User: I have a nanobody designed against thioredoxin, a thiol reductase from Bacillaceae. How does it sit?

Starting design: QVKLEESGGGSVQAGGSLRLSCAASGHIYRILFMGWFRQVPGKEREGVARIRAGDGTTWYADSVRDRFTISQDNAKNTVYLQMNSLKLEDTAIYYCTLDYRLGPSDRGVRFVWGQGTQVTVSS

Target: MNEWTREKLLEEIEGEETLSVVYFYTPMCGTCGLASKMLNITKELFPNLVFGQIDVNYARELALKWEIESVPCVIVFYKGKLLEKKYALQSVEHLYHWFNELQSKIN

Computed backbone of the complex, before any changes:
């Protein structure tokens, strides 16, 4: 996944064609490494979705706005609006079903 | 509720030194990572220094390497930033950061920031 600045993140979530998936992490988060691997695998199954990641310490204001309480955290945006937020990334299979469900909601 | 209290900011002439302190209070099972970020109003936040609580591994931004030193006192849940040979471009609001866990079964990493302390370097 591409590392995003705060500015790039704000630009990408405004996309009108598809969902934008944003992965929030911090350095030294052991479970964030596993979450990153699962998301990179799942990303290959959704070439039409936009995926990016950001260290939450560079986005303090956004973390407060979106009430991000812990990491790893994944937020899915559609047309600049927060659609869903999850902290528990249990498996590639759960991520696959989750993204399919969200795509069906916007179609 | 975990809270950070920053101190040690202020005004200093170029070439001078300041020491920032940040103490964490509240219920913490394990500190994972402490650090400092800084922000000049109107600009993006910049990472300054970070320390891994478990083994003391440090990281520094290139702009501050060899001038700033991060250290910790784990008994007091406190991190320090020694800032030497200060330059005009070091003027910013400095924010302490903390990554921690609430309990042994808490698999997520919690995080909190301080309110910020002003550092002003003048010629």
């Amino acid at each position: 996944m591409n590392e995003w600045t705060r500015e790039k993140l704000l630009e990408e979530i405004e996309g009108e064609e598809t969902l934008s998936v944003v992965y929030f992490y911090t350095p030294m988060c052991g479970t964030c490494g596993l979450a990153s691997k699962m998301l990179n695998i799942t990303k290959e199954l959704f070439p039409n979705l936009v995926f990016g990641q950001i260290d939450v310490n560079y986005a303090r204001e956004l973390a407060l706005k979106w009430e991000i309480e812990s990491v790893p955290c994944v937020i899915v945006f559609y047309k600049g609006k927060l659609l869903e937020k999850k902290y528990a990334l249990q498996s590639v299979e759960h991520l696959y079903h989750w993204f399919n469900e969200l795509q069906s909601k916007i179609n | 509720q975990v809270k950070l209290e920053e101190s040690g900011g202020g005004s200093v002439q170029a070439g001078g030194s300041l020491r920032l302190s940040c103490a964490a209070s509240g219920h913490i099972y394990r500190i994972l990572f402490m650090g400092w970020f800084r922000q000049v109003p109107g600009k993006e936040r910049e990472g300054v220094a970070r320390i891994r609580a478990g083994d003391g591994t440090t990281w520094y931004a290139d702009s501050v390497r060899d001038r700033f030193t991060i250290s910790q006192d784990n008994a007091k849940n406190t991190v320090y930033l020694q800032m030497n040979s200060l330059k005009l471009e070091d003027t910013a609001i400095y924010y302490c950061t903390l990554d921690y866990r609430l309990g042994p079964s808490d698999r997520g990493v919690r995080f909190v920031w301080g309110q910020g302390t002003q550092v002003t370097v003048s010629s």

Expert: All structures and effects here are computed, not measured. Numbering runs sequentially along each chain, without an antibody scheme.

In the binder's CDR3, F111 lies among target V56, I68, E69, S70 and V71, while V109 pairs its backbone with target V71. CDR1 and CDR2 cover target P27 and M28, and binder R50 forms a salt bridge with target D55. Framework F37 and W113 rest around target N57.

User: Binder L32, in CDR1, has no steady contact, whereas F111 occupies the patch around target V56. Is L32I/F111S likely to harm binding?

Expert: Yes, it is predicted to be very harmful. The mutant has no reliable pose. Serine probably leaves the ring's hydrophobic site unfilled, though L32I may contribute.

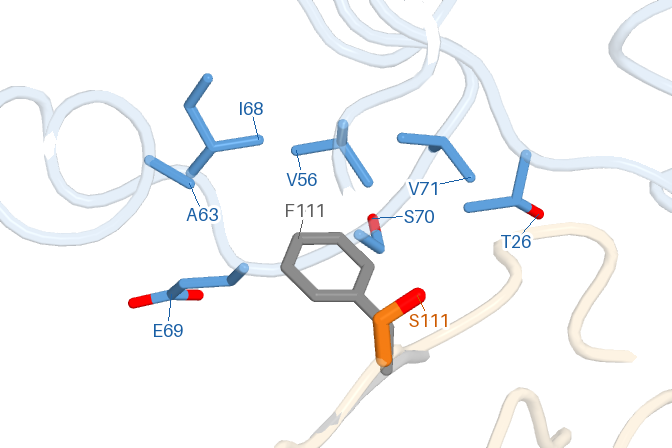
F111S, overlaid on the parent's pose near target V56 and I68, with the old side chain gray, the new one orange and target residues blue. Dashes in these pictures mark polar contacts in a single prediction; the text counts only contacts that most of the models share.

User: Binder R52, in CDR2, leans on target M28, and V109 touches target C29 and V71. Any binding benefit from R52L/V109M?

Expert: None, it's a large predicted liability. Both new side chains could suit nonpolar neighbors, but without a trustworthy placement, contacts can't explain the loss.

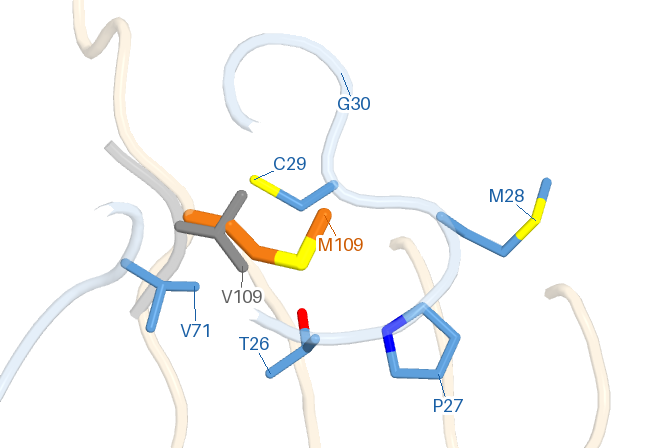
V109M beside target C29, G30 and V71.

User: Binder R107, in CDR3, has a backbone hydrogen bond with target T31, and V109 sits against target C29. With R107M/V109Y, would this be a poorer binder?

Expert: Yes, a far poorer one in the prediction, and its position is uncertain. Tyrosine's bulk or the lost charge might unsettle CDR3 in this parent, but the effects can't be separated.

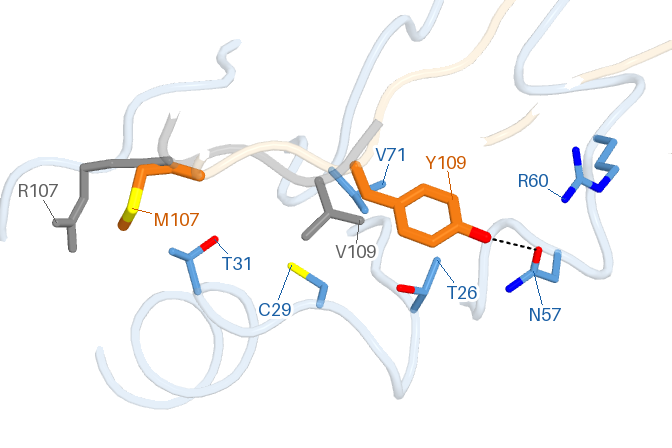
R107M/V109Y with target C29, T31 and V71.

User: Binder F33, in CDR1, covers target P27 and M28, and F111 reaches target V71. Is F33Y/F111Y likely to hurt?

Expert: Yes, weaker binding is predicted. Y33 keeps target M28 but loses P27. Y111 hydrogen-bonds to the backbone of target I68 but loses V71. The new bond may not repay the lost packing.

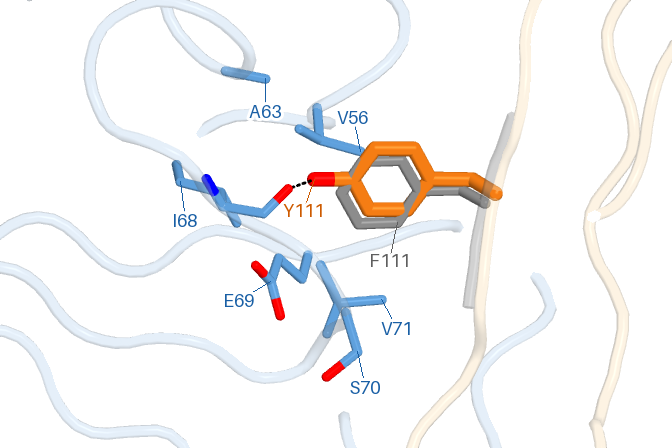
F111Y among target V56, I68 and V71.

User: Binder G108, in CDR3, only grazes target V71, which F111 contacts fully. Any benefit from G108M/F111Y?

Expert: None, the pair is a computed liability, with no dependable pose. Both mutants carrying Y111 lose ground, suggesting its hydroxyl is unwelcome, although neither isolates it.

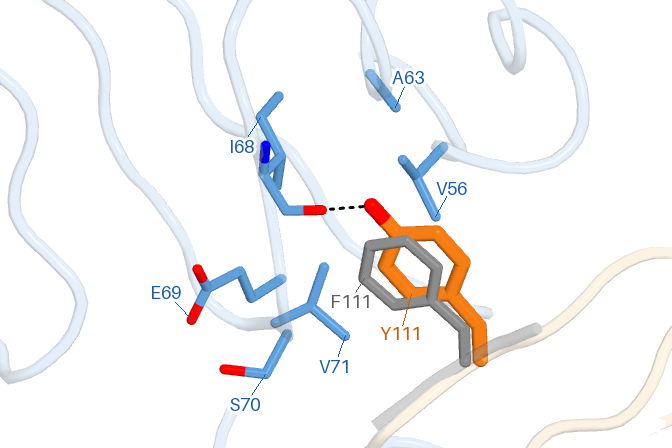
F111Y beside target I68, E69 and S70.

User: In CDR3, D99 touches and hydrogen-bonds to target T26, while R110 brushes target E69 and S70. Suppose D99L/R110Y were present. Would binding be poorer?

Expert: Yes, it is expected to be poorer. The new contacts are unresolved. Leucine's side chain cannot hydrogen-bond, and tyrosine removes a positive charge near target E69, so either could matter.

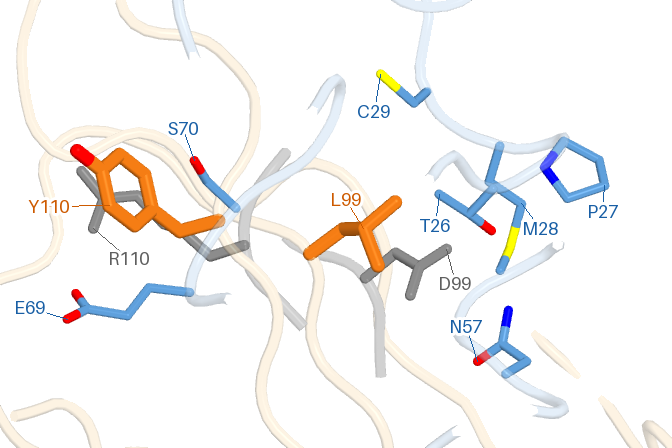
D99L/R110Y with target T26, E69 and S70.

User: Binder R50 meets target P27 and D55, R52 meets target M28, and F111 fills its patch. Is R50G/R52K/F111I likely to be harmful?

Expert: Yes, severely so by prediction, and no clear arrangement emerges. Glycine cannot keep the salt bridge and isoleucine lacks the ring, so separate parts of the interface may weaken together.

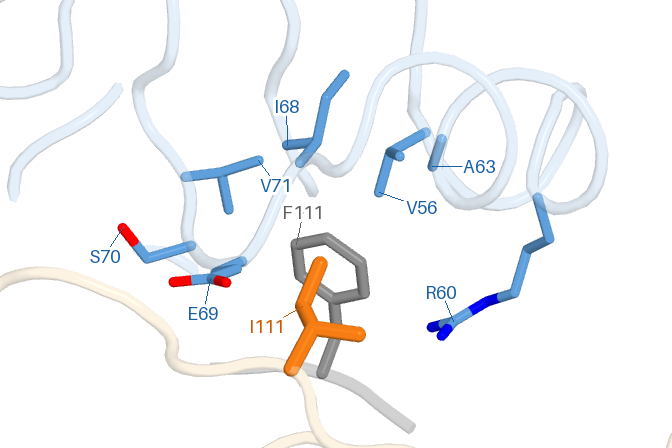
F111I among target V56, I68 and V71.

User: In CDR2, R52 rests on target M28, while binder T57 has no lasting contact. Any gain from R52K/T57R?

Expert: None, the predicted loss is large, and the binder can't be placed reliably. Lysine keeps the charge but lacks arginine's flat end, which may suit methionine better. T57R could also be responsible.

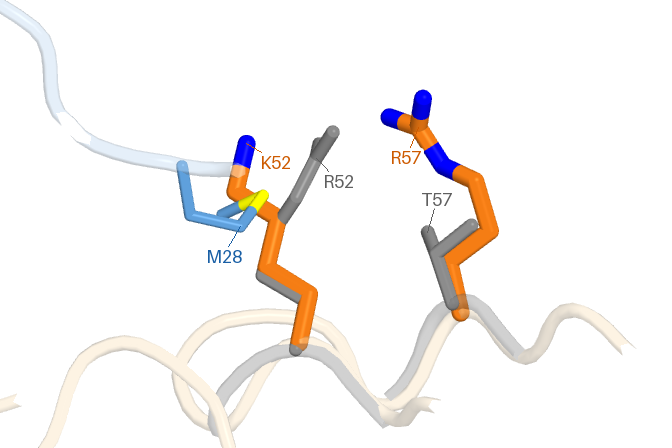
R52K/T57R, overlaid on the parent's pose near target M28.

User: Binder L102, in CDR3, makes no consistent contact, and R107 has its backbone bond with target T31. Would L102A/R107Q make a poorer binder?

Expert: No, a better one is predicted, and it becomes the parent. Q107 keeps that bond, A102 still has no steady partner, and binder F33 loses target P27. These contacts don't explain the gain.

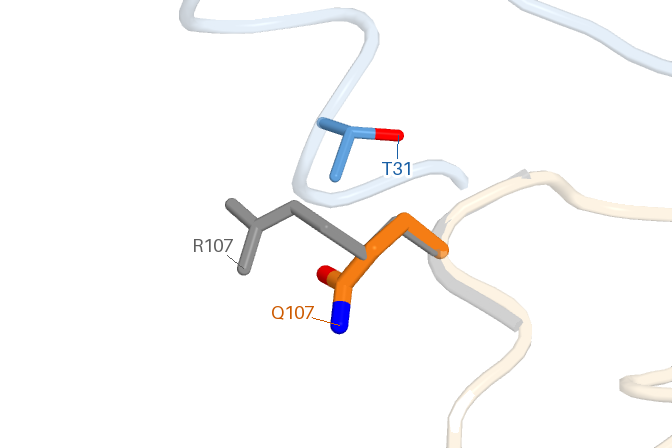
R107Q beside target T31.

User: Binder R52 contacts target M28, and R110 skims target E69 and S70. Is R52K/R110K likely to harm this new parent?

Expert: Yes, the modelled harm is large, leaving no credible pose. Both charges survive, so arginine's shape or hydrogen bonding probably matters at one position or both.

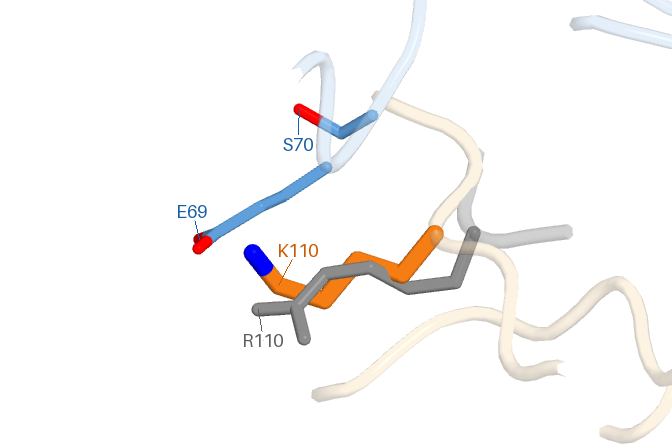
R110K near target E69 and S70.

User: Binder G108 lies just within reach of target V71, and F111 spans target V56 and I68. Any benefit from G108D/F111L?

Expert: None, it's a major predicted liability. The placement is unclear, but leucine may underfill the ring's site, and aspartate may restrict a loop that uses glycine's flexibility.

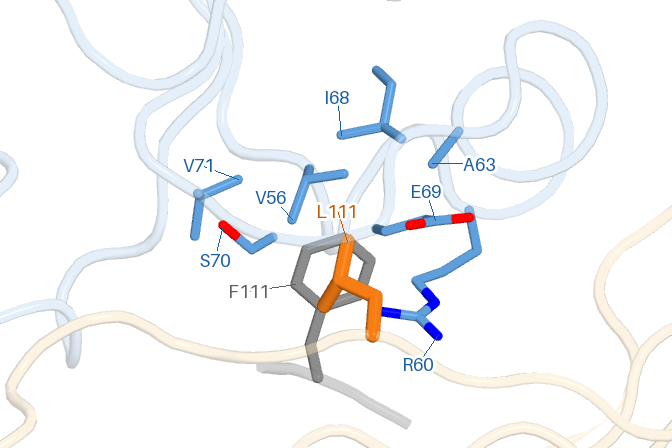
F111L among target V56, I68 and V71.

User: In CDR3, T97 grazes target N57, D99 touches target T26, and F111 adjoins target V56. With T97H/D99V/F111V, would binding be poorer?

Expert: Yes, far poorer as computed, with no settled pose. Shrinking F111 again accompanies a loss, though the added histidine or missing aspartate could share the blame.

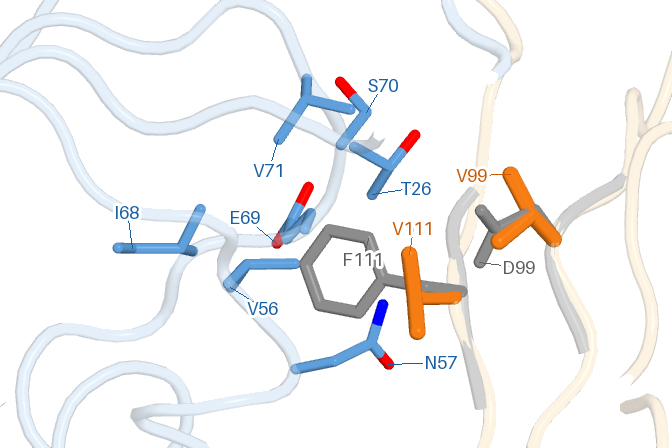
D99V/F111V, overlaid on the parent's pose near target T26, V56 and I68.

User: Binder Q107 has the backbone bond with target T31, and R110 lightly touches target E69 and S70. Is Q107S/R110N likely to be harmful?

Expert: Yes, harm is predicted. The binder shifts, with S107 meeting target G30 through a backbone-to-backbone bond and N110 remaining peripheral. Binder L32 gains target M28, while F37 trades target N57 and Y58 for R60 and E61. The new contacts apparently don't make up for the old.

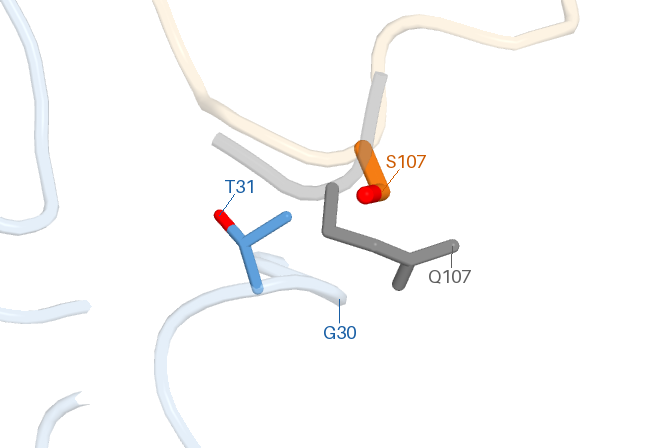
Q107S near target G30 and T31, with the parent overlaid on the mutant's pose.

User: Binder L32 lacks a steady partner, and R110 only skirts target E69 and S70. Any benefit from L32I/R110L?

Expert: None, predicted binding falls sharply, and the pose is undetermined. Leucine may suit that polar edge badly, or arginine may support the loop. L32I also appears in an earlier loss, so it remains suspect.

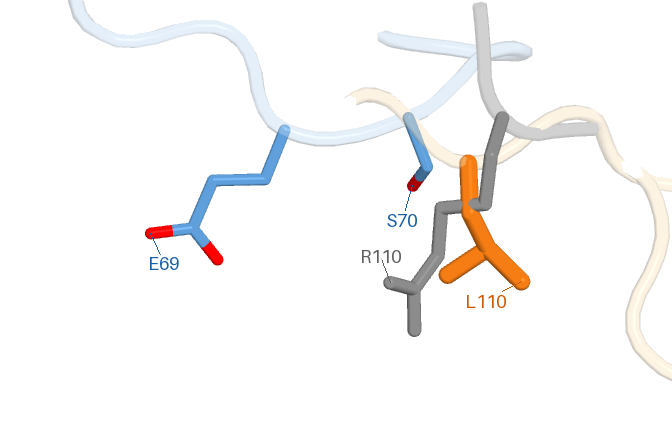
R110L beside target E69 and S70.

User: Binder L32 has no regular contact, F33 touches target M28, and V109 meets target C29 and V71. Suppose L32T/F33L/V109Y were present. Would it bind more poorly?

Expert: No, it is predicted to bind better, and it becomes the parent. T32 brushes target M28, and L33 rests on target P27. Y109 keeps target C29 and the V71 backbone pairing, adding a hydrogen bond to target G30's backbone. Binder D99 gains a bond to target N57, while W113 loses target V56.

V109Y also belongs to a far worse mutant, so the accompanying residues seem to matter, and no single swap earns the credit.

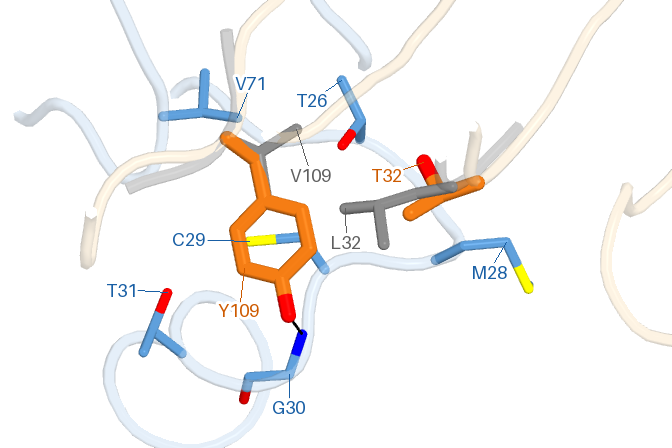
L32T/V109Y with target M28, C29, G30 and V71.

User: Now binder L33 touches target P27, R110 rests against target S70, and F111 holds its usual patch. Is L33Q/R110Y/F111M likely to hurt?

Expert: Yes, a large loss is predicted. In a shifted pose, Q33 leaves target P27 and hydrogen-bonds to N57. Y110 keeps target S70, and M111 pairs backbones with target E69 but loses V71. Binder D99 gains a salt bridge to target R60, while F37 leaves target N57 and Y58. New polar bonds seem a poor exchange for the original packing.

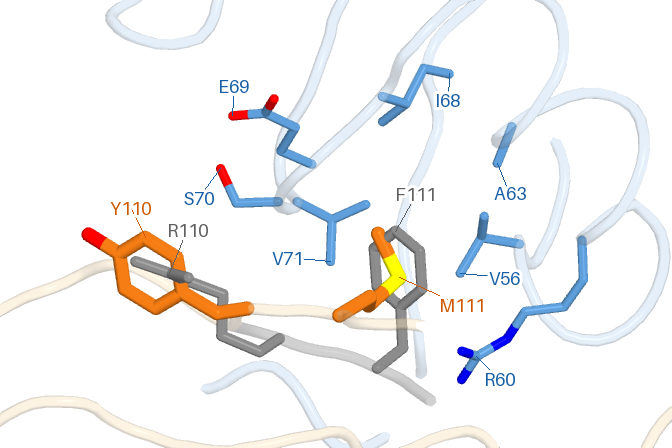
R110Y/F111M with target V56, R60, E69 and S70.

User: Binder R52 touches target M28, while Y109 touches target C29 and bonds to G30 and V71. Any benefit from R52Y/Y109V?

Expert: Yes, a predicted benefit, and both swaps are kept. Y52 covers target P27 as well as M28, plausibly because an aromatic face suits proline and methionine. V109 gives up the bond to target G30 but keeps C29 and the V71 pairing, and binder R110 eases off target S70. Neither swap is isolated.

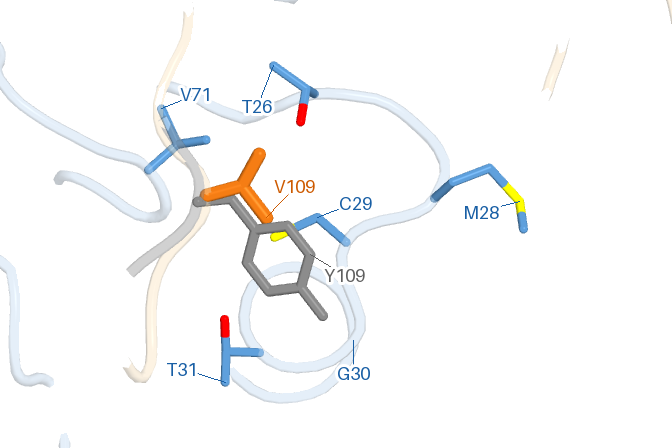
Y109V beside target C29, G30 and V71.

User: Which design is best overall?

Expert: That last mutant, which carries L32T/F33L/R52Y/L102A/R107Q relative to the start. It is predicted to bind far better, with a confidently modelled interface.

Final design: QVKLEESGGGSVQAGGSLRLSCAASGHIYRITLMGWFRQVPGKEREGVARIYAGDGTTWYADSVRDRFTISQDNAKNTVYLQMNSLKLEDTAIYYCTLDYRAGPSDQGVRFVWGQGTQVTVSS

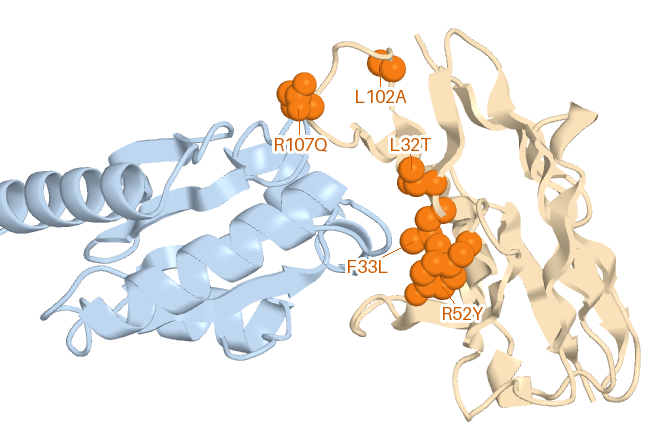
The final complex, with the target pale blue, the binder pale orange and side chains that differ from the start as orange spheres.

User: What does this target want from a binder?

Expert: The predictions favor phenylalanine at binder 111, against target V56 and I68 through V71. At binder 109, they favor a residue that touches target C29 and pairs backbones with V71: valine, or tyrosine in some surroundings. Over target P27 and M28, they favor nonpolar surfaces such as binder L33 and aromatic Y52.

Around these, binder R50 bridges to target D55, D99 bonds to target N57, and Q107 keeps a backbone bond with target T31. Aromatic framework residues F37 and W113 cover target N57 and its neighbors.

Since swaps always come in groups, the cautions are inferences. The predictions disfavor replacing binder F111, G108 or R110, putting lysine at 52 or isoleucine at 32, making 99 hydrophobic, and gaining hydrogen bonds at the cost of pulling F37 off target N57 and Y58.